A phenylalanine, exposed on a short helix among other hydrophobic side chains, was the most distinctive residue of the site examined on this HPr domain-containing protein from Eubacteriales. The binder was an antibody Fv. All structures and outcomes reported here came from computation, and no affinity was measured.

Target sequence: MQSFKFIVKDPVGFHARPVSKLVQEALAFQSNITLKFFDTSVNLKSIFSVLALAVPTNSQIEIIVDGIDEASAIDHLKKILESL

Starting binder: VH: QVQLVESGGGLVQPGGSLRLSCAASGFTVSSSVVSWVRQAPGKGLEWVSAILPYDDDTYYADSVKGRFTISRDNSKNTLYLQMNSLRAEDTAVYYCARLSISRRTNEREVVWGQGTLVTVSS VL: QSALTQPASVSGSPGQSITISCTGTSSDILRLDDVSWYQQHPGKAPKLMIYGVSNRQSGVSNRFSGSKSGNTASLTISGLQAGDEADYYCSSEDVGLHQMVFGTGTKVEIK

Structure prediction before any mutation:
């Protein structure tokens, strides 16, 4: 199990366009991938659940990855989030 | 109090068109995941369409793609379903629904309207 | 074109337990461990009972429990009561298509 924290910088927040790309990239991995915001956790592979969370701009999230490809997934997702 | 009220159902001939409305109160449609779900008489639930917050990204069931369009009017806080090229199998009660996650309780919440009946018949 | 298959009906006596199964036709439909269960009484809109496989909505009796194993989710109702007589639907997201899918529905009868 590995994790990293990230601050959402997009002025609109964690909205459908960047989330859709992130979800699509996450689907390529076998690991369980969790997005955590405060005390709430959702599956990062579910676009409907991530958007229902409604993460605003300037919010800290945590991405938690657990599985056989967790190291590759962490590296890739970190790069995707930083490019958004 | 979160509430959804559907309207615009009725009798229409095959090949016809109808627009359903879903008036929302207690939340903002533009910042929520909102969807249409239908239920044919005596049958199960079928997800029809959803519109996502802010970007107006839309998703459809295969059975309605190209014929139905989901949209919203932010000034009226109202969700719409434009139904074109209607068929007998589109006969159903149409519900609108809101999916959210409460930050207060961390619970998934789904609020449904009471439904509006669409009948497609000669 | 993912599907969630449920038995058409399940019956039990007052005070007994029953289990409703929900089986996916592909690996994409139940992949996320994110299964919801809805209760629907005649003429009413559905009500969310269980989400995330096993989490009960506030106000839902602990007689309702959810589980998942492999490609099958289950709803168990213990201590059956007359008010439990309704239709029950599972639901999950098909992640490949970004579509929500409902199960075929199960009528619960108290006998």
């Amino acid at each position: 199990m590995q994790s990293f924290k990230f601050i959402v910088k997009d002025p609109v927040g964690f909205h459908a366009r960047p989330v859709s790309k992130l979800v699509q990239e996450a689907l390529a991995f076998q690991s369980n991938i969790t997005l955590k915001f405060f005390d709430t956790s959702v599956n990062l592979k579910s676009i409907f659940s991530v958007l229902a969370l409604a993460v605003p701009t300037n919010s800290q999230i945590e991405i938690i990855v657990d599985g056989i490809d967790e190291a590759s997934a962490i590296d890739h997702l970190k790069k995707i989030l930083e490019s958004l | 109090q979160v509430q959804l009220v559907e309207s615009g159902g009725g009798l229409v001939q095959p090949g016809g068109s109808l627009r359903l409305s879903c008036a929302a109160s207690g939340f903002t449609v533009s910042s929520s995941v909102v969807s249409w779900v239908r239920q044919a008489p005596g049958k199960g639930l079928e997800w029809v369409s959803a519109i996502l917050p802010y970007d107006d990204d839309t998703y459809y069931a295969d059975s309605v793609k190209g014929r139905f369009t989901i949209s919203r009017d932010n000034s009226k806080n109202t969700l719409y379903l434009q139904m074109n090229s209607l068929r007998a199998e589109d006969t159903a009660v149409y519900y609108c629904a809101r999916l959210s996650i409460s930050r207060r309780t961390n619970e998934r919440e789904v609020v449904w309207g009471q439904g509006t009946l669409v009948t497609v018949s000669s | 074109q993912s599907a969630l298959t449920q038995p058409a009906s399940v019956s039990g006596s007052p005070g007994q337990s029953i289990t409703i199964s929900c089986t996916g036709t592909s690996s994409d439909i139940l992949r996320l461990d994110d299964v919801s269960w809805y209760q629907q009484h005649p003429g009413k809109a559905p009500k969310l009972m269980i989400y995330g496989v096993s989490n009960r909505q506030s106000g839902v009796s602990n007689r309702f429990s959810g589980s998942k194993s492999g490609n099958t989710a289950s709803l168990t109702i213990s201590g059956l009561q007359a008010g439990d007589e309704a239709d029950y639907y599972c639901s999950s997201e098909d992640v490949g298509l970004h579509q929500m899918v409902f199960g075929t529905g199960t009528k619960v009868e108290i006998k």

Binder residues carry the prefix H: or L: for the heavy or light chain and are numbered sequentially along each; unprefixed residues belong to the target. The phenylalanine, F48, lay beside I47, L51, A52 and L53, with the polar S46 and S49 close by. Each design was built on, and compared with, the best so far, termed the reference.

The first design, H:R108Q with L:E93K, underperformed the reference in predicted binding. In CDR-H3, glutamine preserved the arginine's hydrogen bond to S49. In CDR-L3, lysine still lay against F48 but lost the glutamate's hydrogen bond to S46. Exchanging an acceptor for a positive donor was the likelier cause, although neither mutation was tested alone.

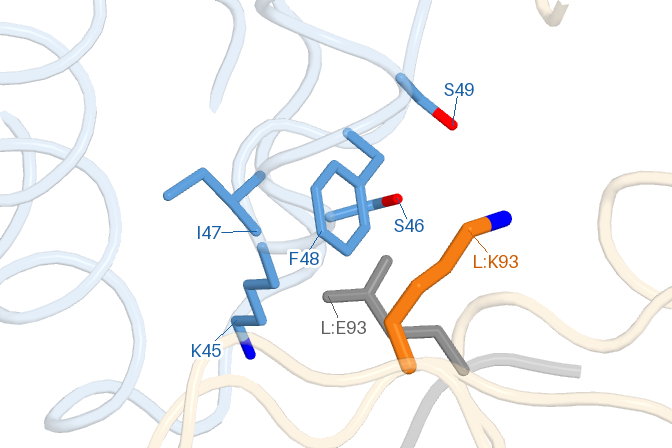
L:E93K near S46 and F48, with the old side chain in gray, the new one in orange and target residues in blue. The close-ups each come from a single predicted structure, whose polar contacts are dashed; some don't hold up in repeat predictions, and the text doesn't count them.

Pairing H:L52A with L:E93K produced looser predicted binding than the reference. The CDR-H2 leucine had covered A16, I47, F48 and L51, whereas alanine only grazed A16 and L51. The lysine again formed no hydrogen bond to S46, so both hydrophobic and polar losses may have contributed.

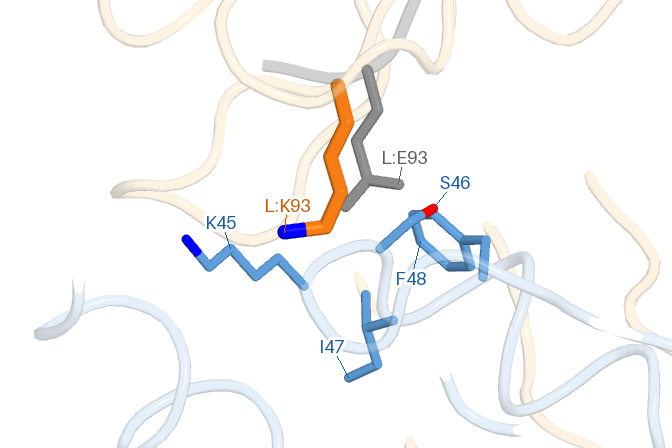
L:E93K alongside target residues K45, S46, I47 and F48.

The L:M100I design appeared to offer neither gain nor loss in modelled binding. Isoleucine rested on F48 as methionine had, suggesting that this CDR-L3 position accepted either hydrophobic shape. The starting binder remained the reference.

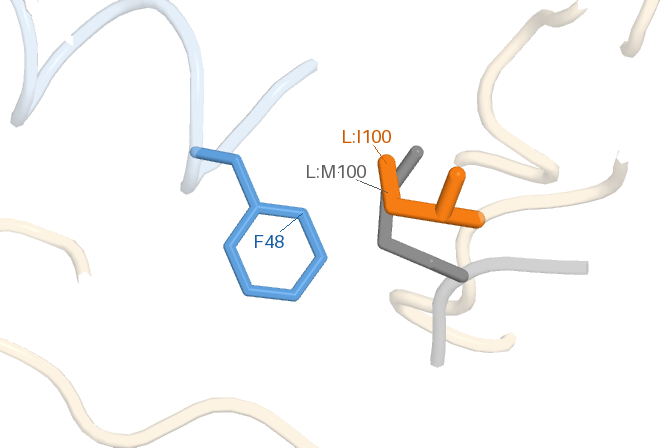
L:M100I next to target F48.

With H:N106D and L:V95A, the predicted hold on the target was essentially unchanged. The CDR-H3 aspartate kept the hydrogen bond to T40 but brought its charge close to the similarly charged D39. In CDR-L3, alanine gave up most of the valine's contact with L27. Neither apparent drawback carried a clear net cost.

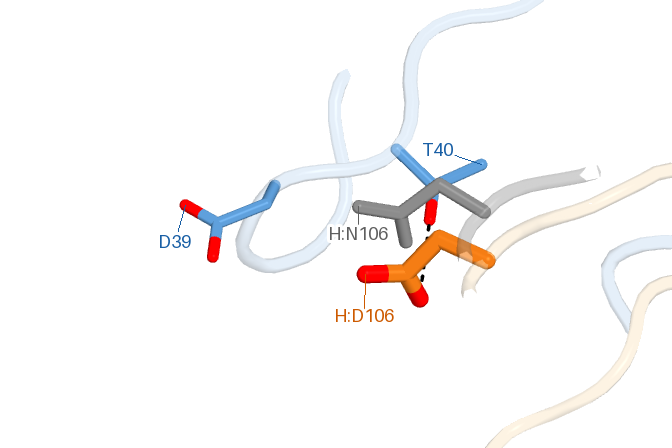
H:N106D beside target D39 and T40.

When H:S100V and H:I101F were introduced into CDR-H3, predicted binding weakened. Position H:100 remained marginal to A52. Isoleucine had packed against A52 and L53; phenylalanine lay against T40 and L53, with a main-chain hydrogen bond to A52. These contacts did not explain the decline.

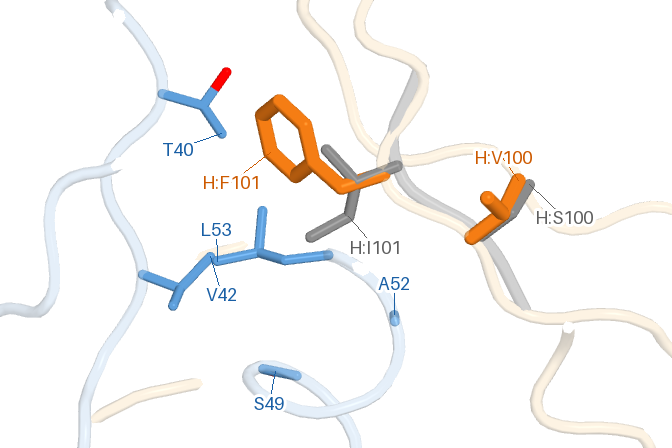
H:I101F and H:S100V with target T40, V42, S49, A52 and L53.

The combination of H:I101P and L:R31Y was a predicted regression from the reference. In CDR-L1, tyrosine removed a positive charge near K45 but found no lasting contact. Proline left L53 and scarcely reached A52, the binder shifted, and H:L99 lost F48 and A52. Proline's constrained backbone may have distorted CDR-H3, outweighing any relief of repulsion.

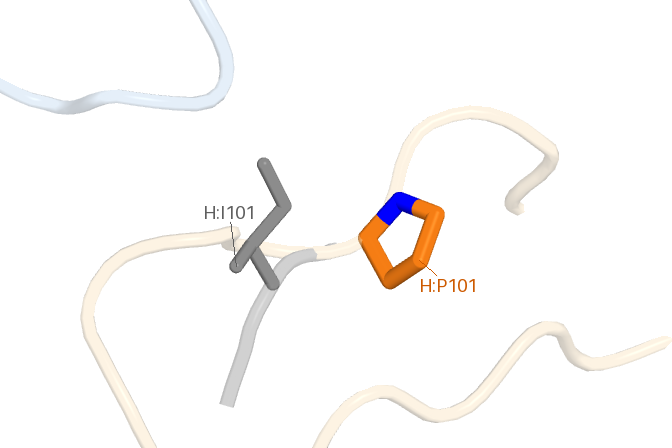
H:I101P, with the old binder superimposed on the new pose and no target residue near enough to draw.

The L:V95T design paralleled the reference in computed binding. Threonine, similar to valine in shape but more polar, only brushed L27 and K45. As with alanine earlier, loosening the L27 contact seemed to matter little.

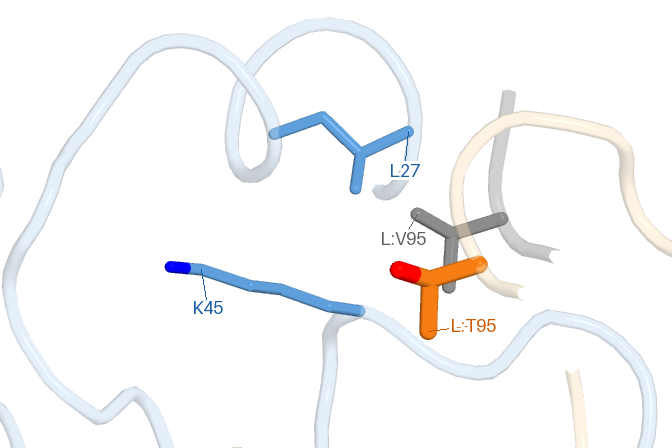
L:V95T near target L27 and K45.

Compared with the reference, H:L99G with L:V95G probably produced looser predicted binding. Glycine at H:99 abandoned the leucine's packing on F48 and A52, and glycine at L:95 hardly met L27. Since other L:95 substitutions had been tolerated, the leucine was the more plausible loss, though added loop flexibility could also have counted.

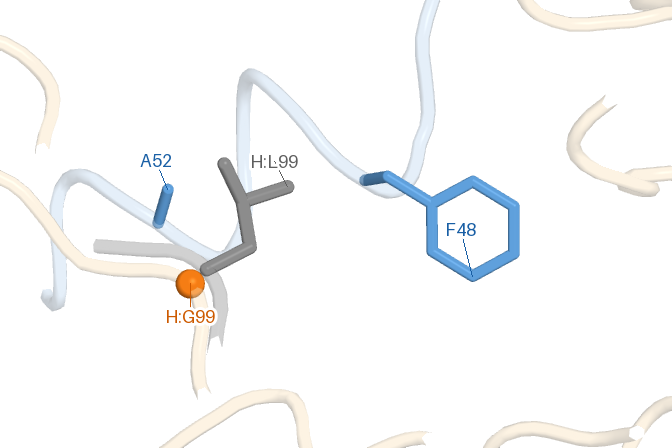
H:L99G with target F48 and A52.

The design carrying H:N106E and L:E93F looked like a step backward in the predictions. The longer glutamate exchanged the hydrogen bond to T40 for one to the S41 backbone. Phenylalanine lay against I47 and F48 but could not hydrogen-bond to S46, and L:D34 lost its bond to S49. Hydrophobic contact apparently did not compensate for the disturbed polar network.

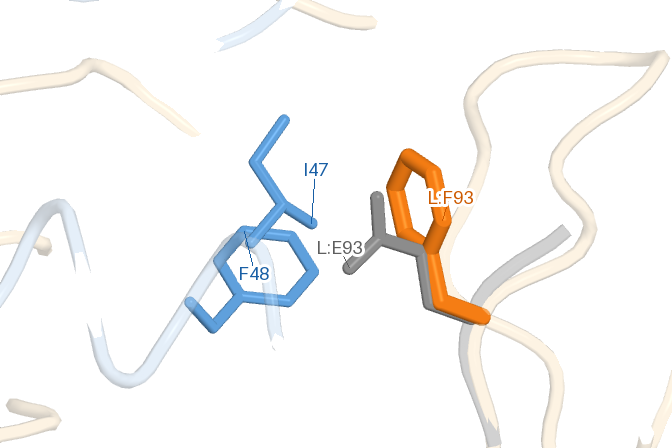
L:E93F near target I47 and F48, with the old binder superimposed on the new pose.

With L:H98E and L:M100I, the predicted hold on the target tightened. Histidine had leaned on I47, whereas glutamate accepted a hydrogen bond from S20 on the neighbouring helix; isoleucine stayed on F48. Because L:M100I alone had been neutral, the glutamate probably supplied the gain. CDR-H2 also rearranged, with H:Y54 bonding to the backbone of F14 and V55 and H:D55 losing its bond to H15. Both mutations were carried into the new reference.

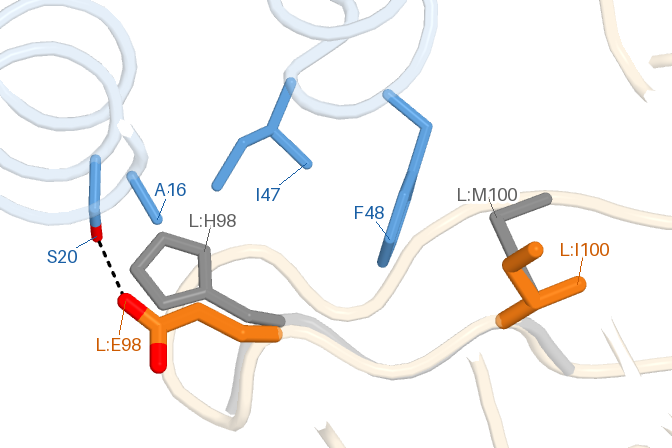
L:H98E and L:M100I with target A16, S20, I47 and F48, the old binder superimposed on the new pose.

Once H:Y54F was introduced, predicted binding improved. Removing the hydroxyl sacrificed those backbone hydrogen bonds, but the ring kept F14, H15 and A54 and now also packed against V12, V55 and P56. This largely nonpolar cleft between target loops seemed to suit a plain ring better than one with a hydroxyl to desolvate and orient. The design became the reference.

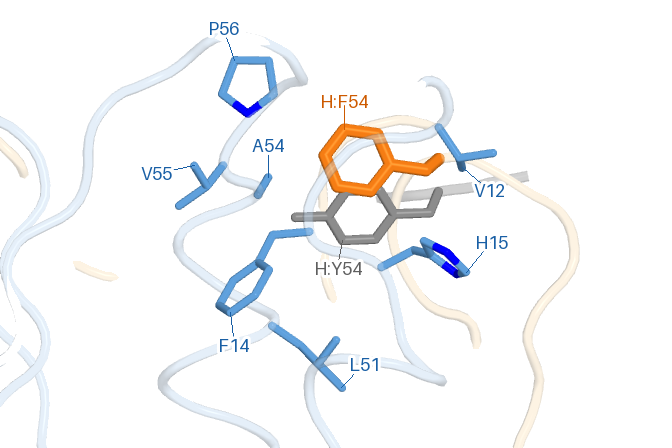
H:Y54F among target V12, F14, H15, A54, V55 and P56.

For H:N106S, the prediction was no appreciable change from the reference. Serine retained the hydrogen bond that asparagine now made to the S41 backbone, and its packing moved from T40 to S41. A small polar group appeared sufficient at this strand, and the mutation was not retained.

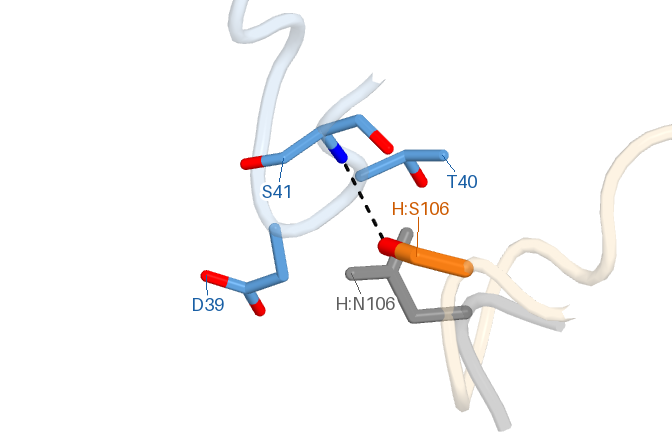
H:N106S beside target D39, T40 and S41.

The design combining H:P53T and H:S100A underperformed the reference in modelled binding. Proline had rested on A54, while threonine made no persistent contact and the adjacent H:F54 lost P56. Alanine, like serine, only skimmed A52. The proline may have helped shape CDR-H2 and position the ring, though its effect was not isolated.

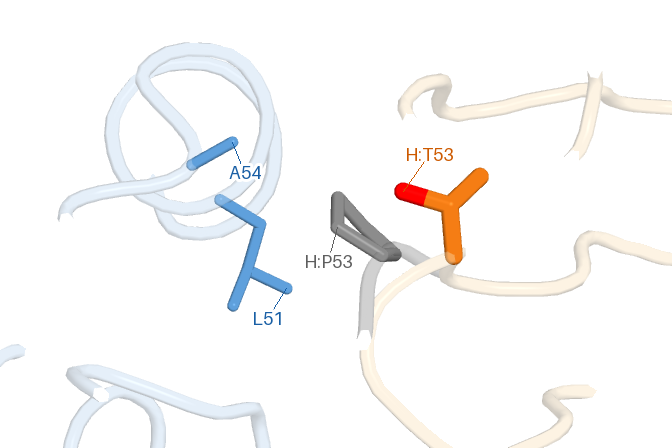
H:P53T near target L51 and A54.

Relative to the reference, H:D55S with H:R103N produced looser predicted binding. Serine largely withdrew from V12, and the neighbouring H:F54 lost V12, F14 and H15. In CDR-H3, arginine had packed on F37 and bonded to the L53 backbone, but the shorter asparagine merely approached D39 and T40. Either loss could have been responsible.

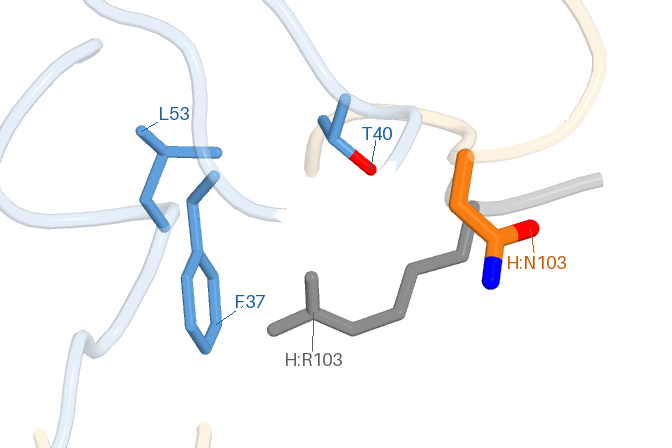
H:R103N with target F37, T40 and L53.

The L:D33Y and L:E93V design looked like a large step backward in predicted binding. In the reference, L:D33 of CDR-L1 lay against K45 and bonded to N43 through its backbone, while L:E93 accepted hydrogen bonds from S46 and the backbone of I47 and F48. Valine could supply no such bonds, and tyrosine removed a charge complementary to K45. No reliable pose was obtained, so the new contacts could not be assessed.

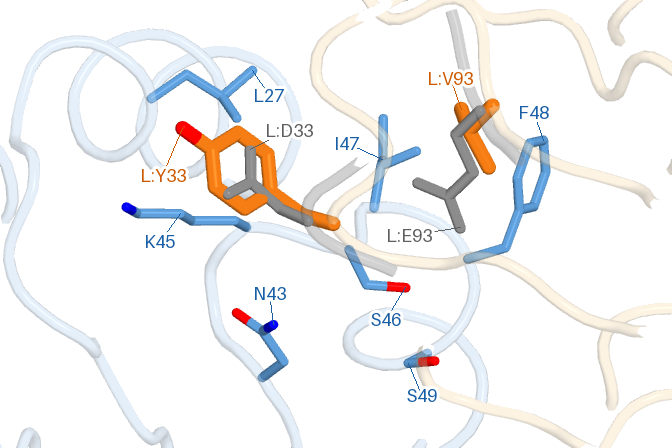
L:E93V and L:D33Y with target residues including N43, K45, S46, I47 and F48.

With H:L52V and H:T58P in CDR-H2, the computed hold on the target tightened. Valine preserved the packing on F48 and L51 that alanine had earlier given up, and position H:58 had no stable contact before or after. Nearby, H:P53 gained L51 and H:D56 formed a hydrogen bond to H15. The benefit was plausibly indirect, through a reshaped or stiffened loop, and could not be assigned to either mutation. Both entered the reference.

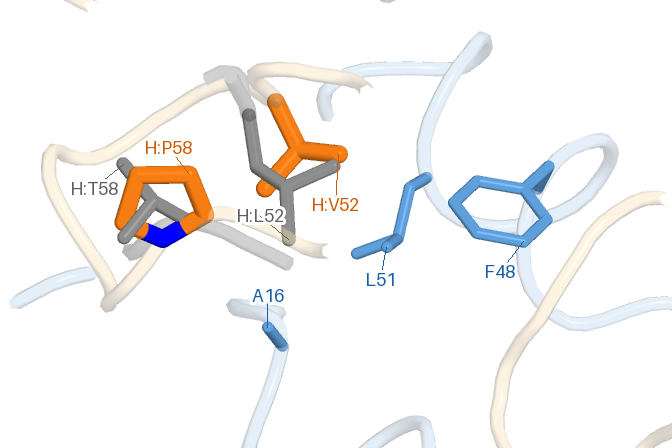
H:L52V and H:T58P with target A16, F48 and L51.

When L:E93F and L:G96N were introduced, predicted binding weakened. Phenylalanine packed on I47 and F48 but forfeited the glutamate's hydrogen bonds to their backbone and to S46. Asparagine lost the glycine's faint contact with Q24, and L:V95 came away from V23 and Q24. Both mutations may have unsettled CDR-L3.

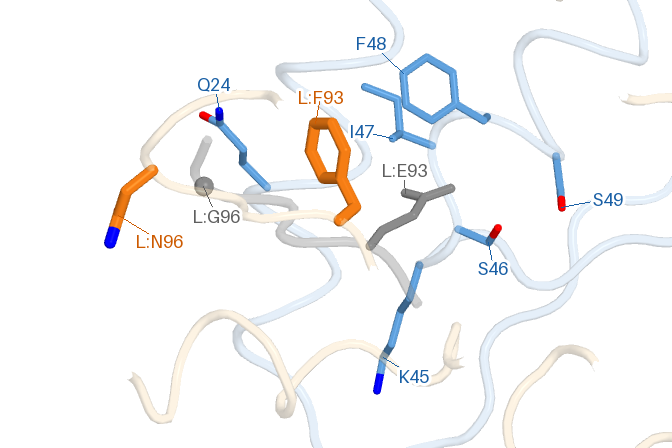
L:E93F and L:G96N with target residues including Q24, S46, I47 and F48.

The best design overall therefore carried H:L52V, H:Y54F, H:T58P, L:H98E and L:M100I. Its modelled interface was confident, and its predicted binding was far better than that of the starting binder.

Final binder: VH: QVQLVESGGGLVQPGGSLRLSCAASGFTVSSSVVSWVRQAPGKGLEWVSAIVPFDDDPYYADSVKGRFTISRDNSKNTLYLQMNSLRAEDTAVYYCARLSISRRTNEREVVWGQGTLVTVSS VL: QSALTQPASVSGSPGQSITISCTGTSSDILRLDDVSWYQQHPGKAPKLMIYGVSNRQSGVSNRFSGSKSGNTASLTISGLQAGDEADYYCSSEDVGLEQIVFGTGTKVEIK

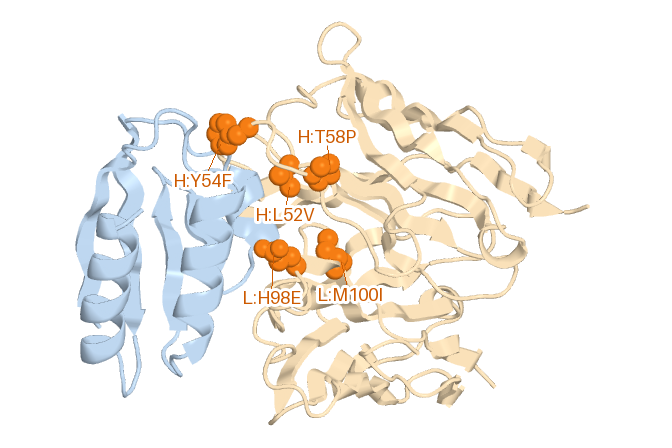
The whole final complex, with the target in pale blue, the binder in pale orange and side chains differing from the start as orange spheres.

Taken together, the predictions favored aliphatic cover for the helix from F48 to L53: valine or leucine at H:52, leucine at H:99, isoleucine at H:101, and methionine or isoleucine at L:100. The cleft around V12, F14 and H15 preferred phenylalanine to tyrosine at H:54, in a loop with prolines at H:53 and H:58 and an aspartate, H:D56, that reached H15. Glutamates were favored at L:98, facing S20, and at L:93, where the carboxylate met S46 and the exposed backbone at the start of the F48 helix. Every design replacing L:E93 fared worse, although each carried a second mutation. Positions L:95 and H:106 were more permissive.

The predictions thus argued against basic or hydrophobic residues at L:93 and against cutting H:52 or H:99 down to alanine or glycine. With the same caution about paired mutations, they disfavored proline or an aromatic ring at H:101, shorter side chains at H:55 and H:103, and loss of the acidic L:D33 beside K45.